# Designing a minibinder against a Chryseobacterium MORN repeat protein

The target was a MORN repeat protein from Chryseobacterium, or possibly one domain of it. The site lay across several of its strands and adjoining loops, with a short helical segment at one edge.

Target sequence: MKYFFLVFFLAITSCISDENLRLQSNSKYQGNYIGNFKGDLSGEIKFNVSDTGNMEGTIYYTTSNISESISGYVMISGKFDATTKAGLSFSGYLNDKSMNGKWTKGNLTGNYEFYKK

The starting design was a helical minibinder of 74 residues: SLRRLLRKAQRASESPEALREIRREVRRAARRVERRVAGNPVKARLIRRHRGGIDSSTEKLDLVSSAQYLLQQQ

Folding the sequences together gives this model.
């Protein structure tokens, strides 16, 4: 009887422990951003960053008048990566001011500039 | 599981040995998640790029953030 309750109690404790997962906040970069990119292609970008660091937004290509969705992620350090279905990709670090870096799409390349609104 | 990895990362000491172990586990998890989401080219590309950057992560909180990101993608 005593060992039966002990085994059962340990099993329940283990399950409860697995259920008490704490998600890490990343609200430092939360907000709305706007920017542009230039080079082999040109366009505008608007995106939101959630309180867990997820990036979602829209790209508008001024060279072709086409828009597409962009998705990405921001690490707690501010390091981010974002890409579109067509392969347009941005990387760098987010902050409270202007963000600058390089974008790529296959062999095409250029520079971007983002601002937190 | 990724839940267990996230908890392990959150509880890890900041010693170089502990962080190297967590980094290895996050890298392996990233490969597994990349395969799991291979039908979504945007997710797969993002995870592949993330995996390539894990080796430069020196902070415990970035490894925690990585584990959480992977959990959210699967």
């Amino acid at each position: 009887m005593k060992y039966f309750f002990l085994v059962f109690f340990l099993a329940i404790t283990s399950c409860i422990s697995d259920e008490n997962l704490r998600l890490q906040s990343n609200s430092k970069y939360q907000g709305n951003y706007i920017g542009n990119f230039k080079g082999d292609l040109s366009g505008e970008i608007k995106f939101n960053v959630s309180d867990t660091g997820n990036m979602e937004g829209t790209i508008y290509y001024t060279t072709s008048n086409i828009s597409e969705s962009i998705s990405g992620y921001v690490m707690i350090s501010g390091k981010f990566d974002a890409t579109t279905k067509a392969g347009l990709s941005f990387s760098g670090y987010l902050n409270d001011k202007s963000m600058n870096g390089k974008w790529t799409k296959g062999n095409l390349t250029g520079n971007y500039e983002f601002y937190k609104k | 599981s990724l839940r267990r990895l996230l908890r392990k990362a959150q509880r890890a000491s900041e010693s170089p040995e502990a962080l190297r172990e967590i980094r290895r586990e996050v890298r392996r998890a990233a490969r597994r998640v990349e395969r799991r989401v291979a039908g979504n080219p945007v997710k797969a590309r993002l995870i592949r790029r993330h995996r390539g950057g894990i080796d430069s992560s020196t902070e415990k909180l970035d490894l925690v953030s990585s584990a959480q990101y992977l959990l959210q993608q699967q």

All structures and binding outcomes here came from computation, not experiment.

Helix 1 of the binder lay by the target's Ser17 to Arg22. In helix 3, Arg45 and Leu46 met the target's strands around Thr83, while Arg49 formed a salt bridge with its Asp81. Helix 4 ran along the target's Tyr73 to Ser77 and reached its Leu23 and Gln24. Each variant was made from, and compared with, the current lead, which at first was the starting design.

## Where helices 3 and 4 meet the strands

The first variant, R45N/L61E, was expected to hurt binding. In helix 3, Arg45 had hydrogen-bonded to the target's Thr83 and to the backbone of Thr84. The shorter asparagine kept only the Thr83 interactions, suggesting that reach mattered. In helix 4, Glu61 touched the target's Ile76 as leucine had.

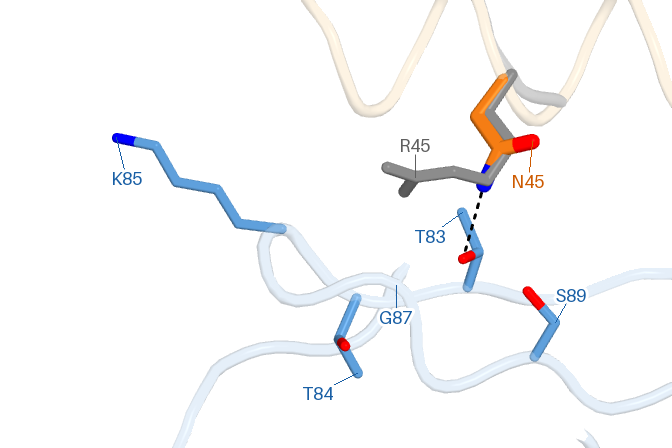
R45N beside the target's Thr83, Thr84 and Lys85, with the old side chain gray, the new one orange and target residues blue. These views use one predicted model apiece and draw its polar contacts as dashes; the text goes by what most predictions agree on, which may be fewer bonds.

H50Q/L61E was expected to make little difference. At binder position 50 in helix 3, glutamine traded histidine's contact with the target's Met75 for contact and a backbone hydrogen bond with Tyr73. Glu61 again stayed against the target's Ile76. Its tolerance here suggested that Asn45 had been the previous variant's liability.

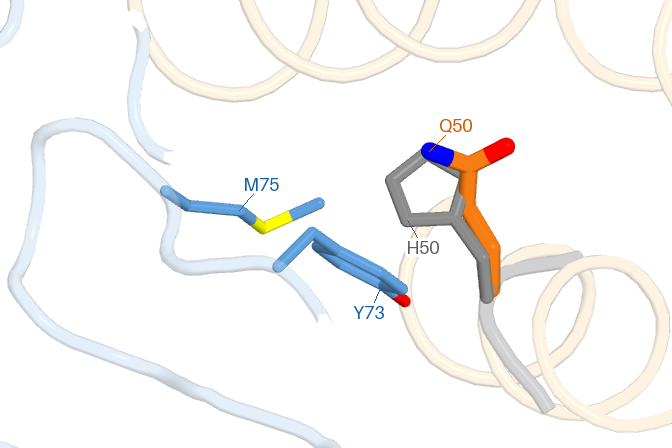
H50Q with the target's Tyr73 and Met75.

R45L/V64H was likewise expected to hurt. Leu45 still rested on the target's Thr83, but a hydrocarbon side chain could not replace arginine's hydrogen bonds. In helix 4, His64 retained valine's contact with the target's Gln24, so position 45 was the likelier cause.

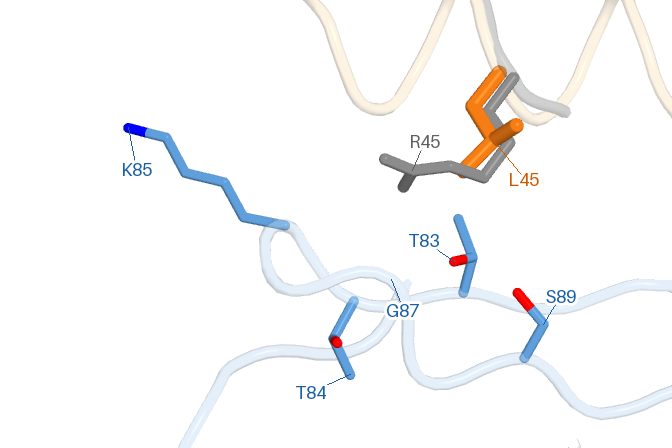
R45L near the target's Thr83, Thr84 and Lys85.

V42T/Q72R was expected to help, and it became the current lead. In helix 3, Val42 had leaned on the target's Lys85, whereas threonine only brushed Thr83 to Lys85. In helix 4, Gln72 had scarcely reached the target, but the longer arginine settled against its Thr52. The binder's Asp62 also gained a hydrogen bond to the backbone of the target's Ile76. Extra reach at 72 or a hydroxyl near polar neighbours at 42 could have contributed, and neither was tested alone.

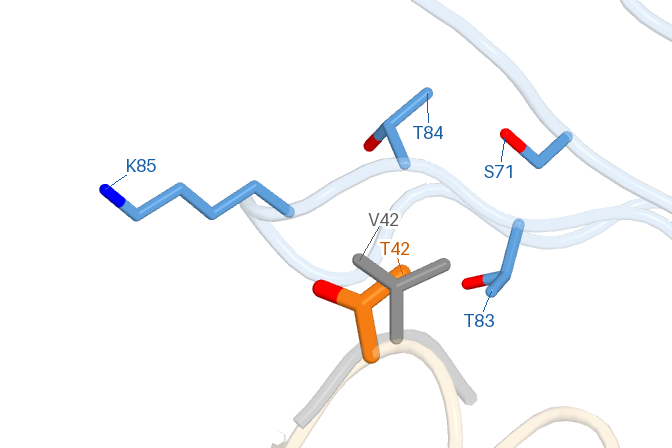
V42T with the target's Ser71, Thr83, Thr84 and Lys85.

## Helix 3 and its surroundings

With G52K/D55S, binding was expected to stay about level, and the lead was kept. Binder positions 52, in helix 3, and 55, in the following loop, had no lasting target contact before or after. That probably explained why a shift in charge mattered so little.

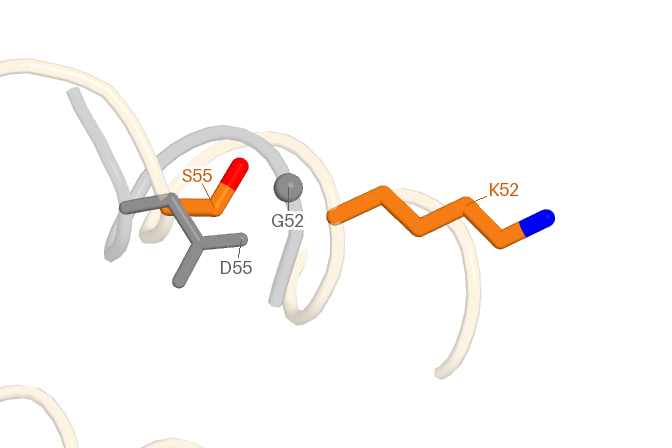
G52K/D55S, with no target residue close enough to be drawn.

On its own, L46I was expected to hurt. The binder's Leu46 had nestled against the target's Ser71, Gly72, Ala82 and Thr83, and isoleucine lost Ala82. The two side chains are equal in size and similarly hydrophobic, but isoleucine branches nearer the backbone. Shape therefore seemed to count on this patch of small residues.

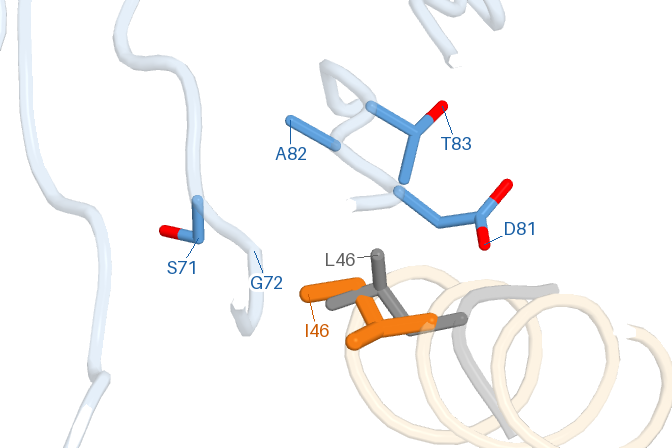
L46I among the target's Ser71, Gly72, Asp81, Ala82 and Thr83.

E21R/P41I was expected to hurt severely, and no reliable binding arrangement emerged. Neither the binder's Glu21, in helix 2, nor its Pro41, in helix 3, had held the target, so the contacts did not explain the result. An effect on the binder's own fold was one possibility.

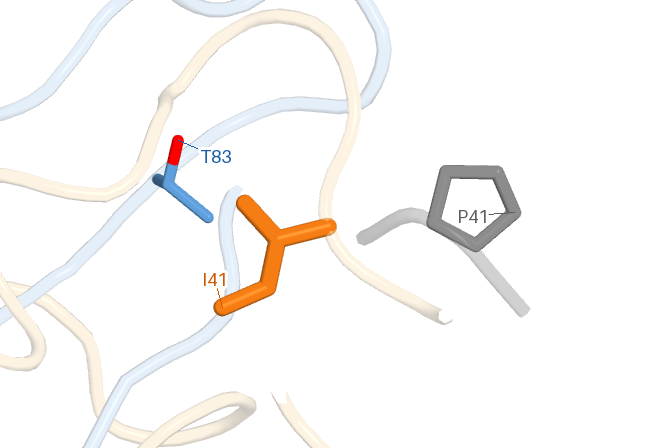
P41I near the target's Thr83, with the variant superimposed on the earlier design's pose.

## The contacts around the target's Tyr73 and Thr83

R45F/S65F was also expected to hurt a great deal. Phe45 touched the target's Thr83 and Ser89 but lacked arginine's hydrogen bonds. In helix 4, Ser65 had lain against the target's Ile76 and made a backbone hydrogen bond with Tyr73. Phenylalanine spread across Tyr73 to Ile76 and lost that bond. The wider nonpolar contact apparently did not repay the polar losses.

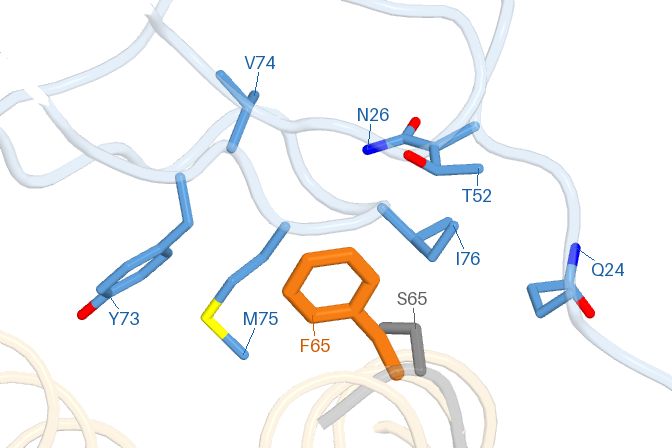
S65F beside the target's Tyr73, Val74, Met75 and Ile76.

For L46F/R72T, the expectation was that it would hurt badly. Phe46 added the target's Tyr73 and Asp81 to leucine's contacts, while Thr72 exchanged the target's Thr52 for a hydrogen bond to Asn54. Nearby, the binder's His50 lost the target's Tyr73 and Met75, and Arg45 moved its backbone partner from Thr84 to Lys85. The larger ring may have displaced its neighbours, although the change at 72 could have shared the blame.

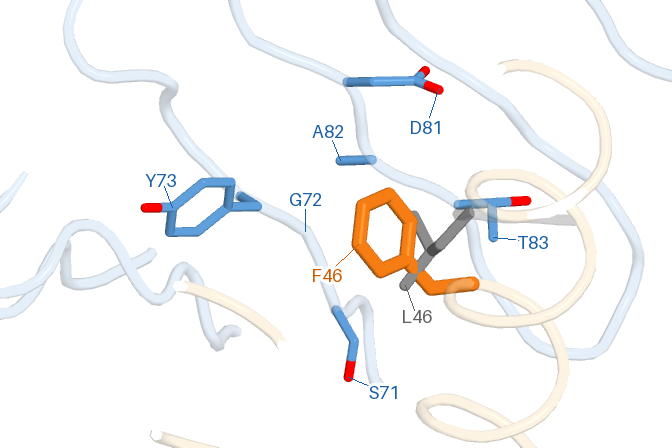
L46F with the target's Ser71 to Tyr73 and Asp81 to Thr83.

The single substitution D62V was expected to hurt greatly, leaving no dependable model of the complex. In helix 4, Asp62 had touched the target's Met75 and Ser77, hydrogen-bonding to the Ser77 side chain and the backbone of Ile76 and Ser77. A carboxylate suits such a cluster of donors, and valine's side chain cannot accept hydrogen bonds. Asp62 thus appeared to be an anchor.

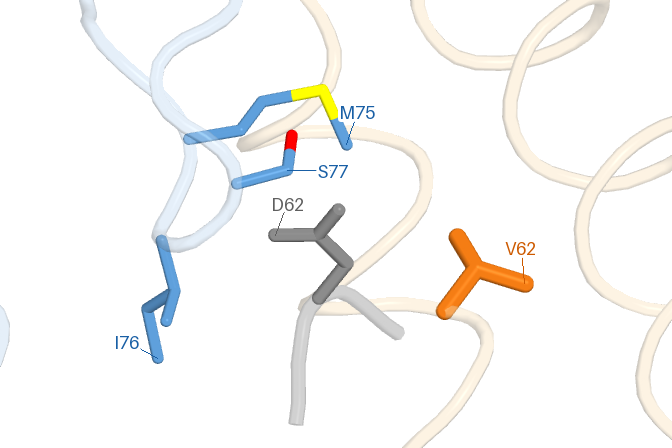
D62V by the target's Met75, Ile76 and Ser77, overlaid on the earlier design's pose.

L46W/D62Y was expected to hurt heavily too, and it could not be placed on the target with confidence. Tryptophan was much bulkier than the leucine that had fitted by the target's Gly72, and tyrosine removed the compact carboxylate beside its Ser77. Either change could plausibly have been enough.

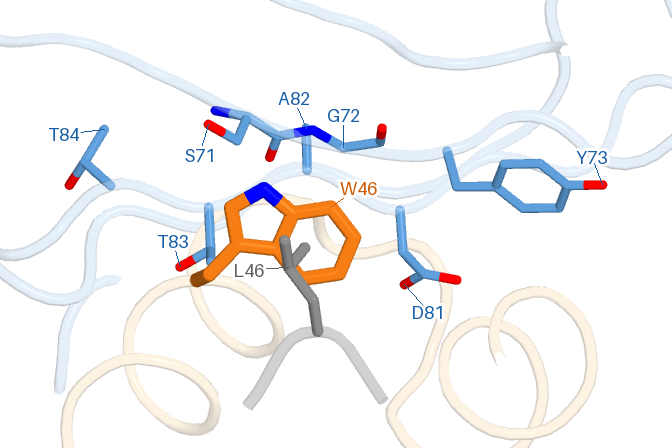
L46W near the target's Ser71 to Tyr73 and Asp81 to Thr84, laid onto the earlier design's pose.

## Helices 1 and 4, with the adjoining face of helix 3

L2I/S66L was expected to help, and this variant took over as the current lead. Binder position 2, in helix 1, stayed clear of the target. In helix 4, Ser66 had grazed the target's Tyr73 and Met75, and leucine made no persistent contact.

The gains lay elsewhere: the binder's His50 reached the target's Asp81 and hydrogen-bonded to the backbone of Tyr73, and the binder's Thr58 met the target's Ser77. Meanwhile, Asp62 lost its bonds to the target's backbone, and Val64 left the target's Gln24. Leucine favors helices more than serine does and may have steadied helix 4, but the contacts gave no clear explanation.

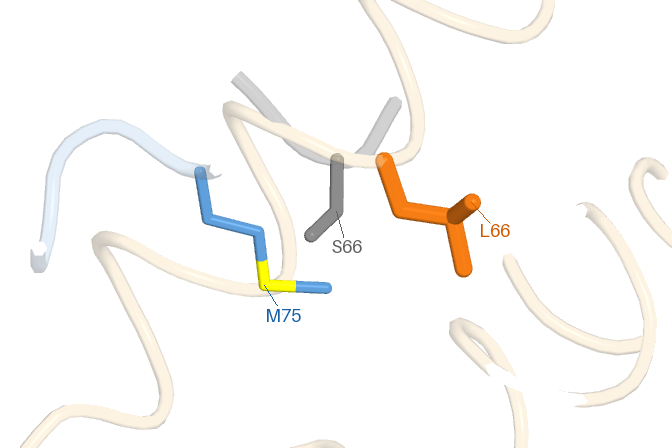
S66L near the target's Met75.

R3Q/S65W was expected to hurt sharply, with no trustworthy placement of the binder. Arg3, in helix 1, had no regular target contact in this lead. Ser65, however, sat against the target's Tyr73 and Met75 and hydrogen-bonded with Tyr73 and Ile76. As with phenylalanine earlier, a large ring probably did not suit so close an approach.

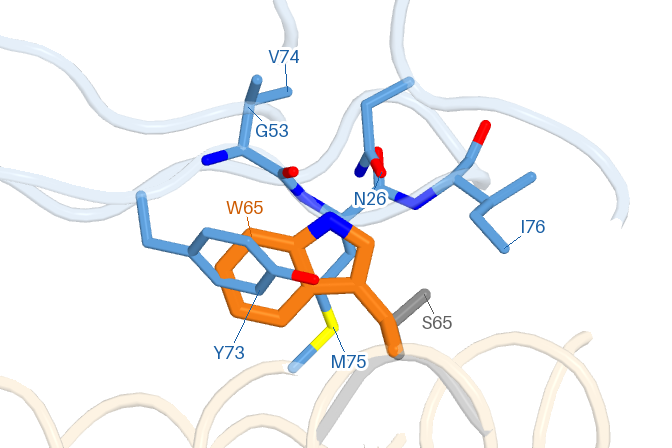
S65W by the target's Asn26 and Tyr73 to Ile76, superimposed on the earlier design's pose.

In R3V/R45K, the substitutions were together expected to hurt. Val3 remained away from the target. Lys45 kept the positive charge and touched the target's Thr83, but swapped the hydrogen bonds to Thr83 and Thr84 for a bond to Ser89. Charge alone therefore seemed insufficient, perhaps because arginine's broad guanidinium group can donate to partners that lysine's amine cannot span.

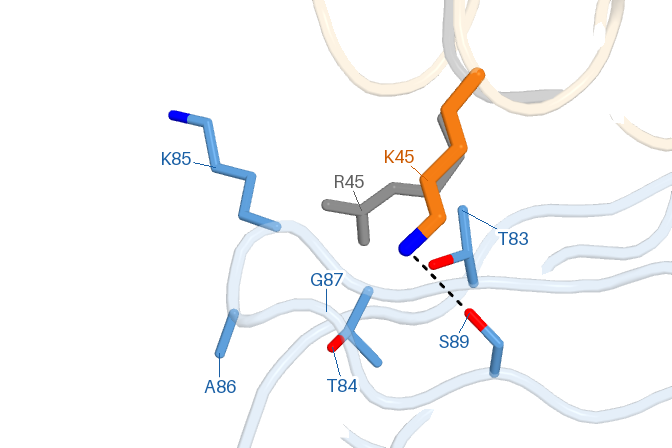
R45K with the target's Thr83, Thr84, Lys85 and Ser89.

R45A/L46F was expected to hurt considerably. Ala45 lost hold of the target, and Phe46 left leucine's patch for the target's Tyr73 and Asp81. The whole binder shifted, separating its His50 from the target's Tyr73 and its Thr58 from Ser77. Shrinking one side chain while enlarging its neighbour apparently unseated helix 3.

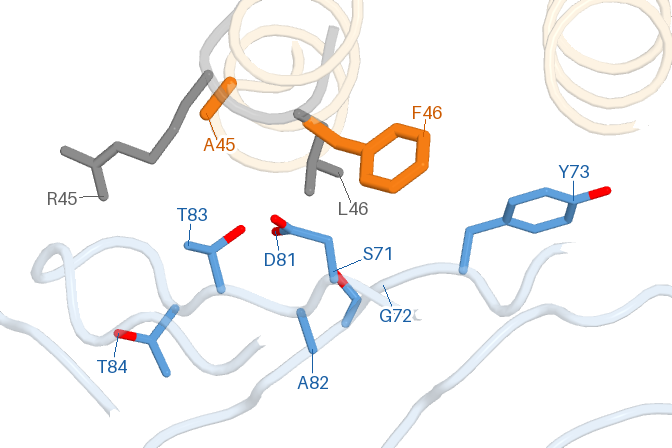
R45A/L46F with the target's Ser71 to Tyr73 and Asp81 to Thr84.

R3Y/R72Y was expected to hurt by a wide margin. Tyr3 just skimmed the target's Glu19, Tyr72 touched the target's Thr52 as arginine had, and the binder's Ser65 lost side-on contact with the target's Tyr73. These modest changes did not account for so large a drop.

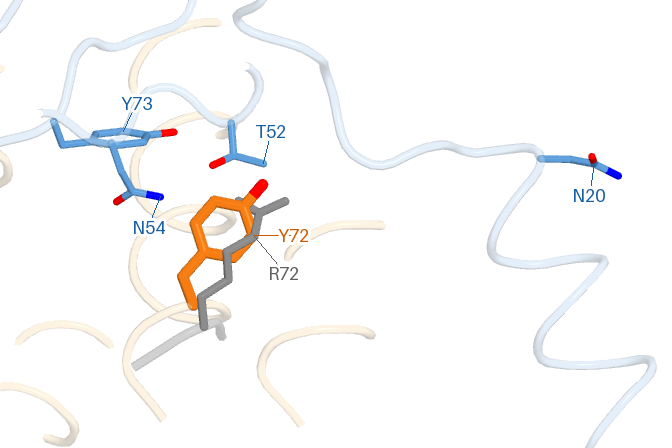
R72Y near the target's Asn20, Thr52, Asn54 and Tyr73.

L46K/S65T was expected to hurt profoundly, and no convincing complex was obtained. Lysine put a charge where leucine had fitted against the target's Gly72 and Ala82. Threonine kept serine's hydroxyl but added a methyl group at the close contact with the target's Tyr73. Either could have disturbed the fit, so threonine's own effect remained uncertain.

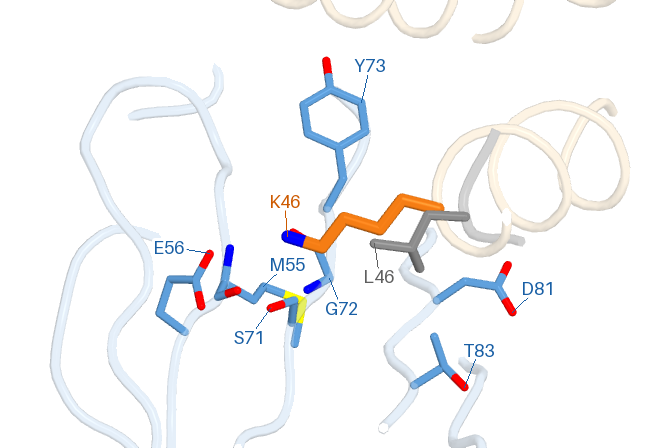
L46K by the target's Ser71 to Tyr73, Asp81 and Thr83, overlaid on the earlier design's pose.

H50L alone was expected to help, and it was carried forward. His50 had touched the target's Tyr73, Met75 and Asp81 and hydrogen-bonded to the Tyr73 backbone, whereas leucine kept only contact with Tyr73. Elsewhere in helix 3, Thr42 gained the target's Thr83 and Thr84, and Arg49 reached its Ser89. Arg45 lost its hydrogen bond to Thr83, and Leu46 lost Ser71 and Ala82. Since polar glutamine at 50 had changed little in an earlier pairing, a nonpolar partner for the tyrosine ring may have let the helix settle better.

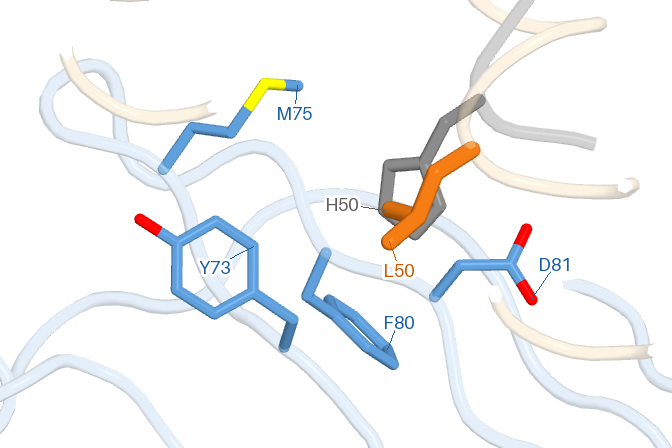
H50L with the target's Tyr73, Met75, Phe80 and Asp81.

## The interface as a whole

The H50L variant was the best design overall, carrying L2I/V42T/H50L/S66L/Q72R relative to the start. It was predicted to bind far better than the starting design, and its interface was modelled with confidence.

Final sequence: SIRRLLRKAQRASESPEALREIRREVRRAARRVERRVAGNPTKARLIRRLRGGIDSSTEKLDLVSLAQYLLRQQ

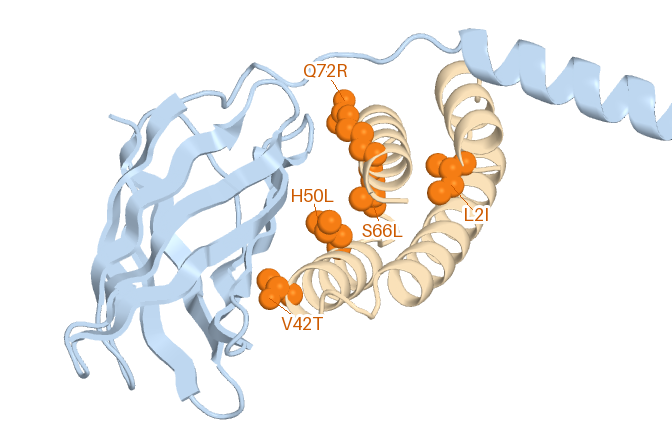
The whole final complex, with the target pale blue, the binder pale orange and side chains differing from the start as orange spheres.

In helix 3, the predictions favored arginine at 45, reaching the target's backbone at Thr84 and Lys85, and leucine at 46, against its Gly72 and Asp81. They also favored leucine at 50, beside the target's Tyr73. The binder's Arg49 kept its salt bridge to the target's Asp81, though it was never varied.

In helix 4, the predictions favored aspartate at 62, hydrogen-bonded to the target's Ile76 and Ser77, and a small serine at 65, bonded to its Tyr73. Arg72 lay against the target's Thr52, and Leu66 ended up touching its Met75. These two, like Thr42 and Ile2, arrived in pairs of substitutions, so their individual value was unresolved. Among the unvaried binder residues, Gln68 held the target's Leu23 and Gln24, Tyr69 met its Tyr73, and helix 1 covered its Leu21 and Arg22.

The predictions argued against replacing the binder's Arg45, even with lysine, and against losing the carboxylate at 62. They also disfavored aromatic bulk or early branching at 46 and 65, and charge at 46, although most of that evidence came from paired substitutions. Overall, they favored well-placed hydrogen bonds and closely fitting side chains over sheer contact area.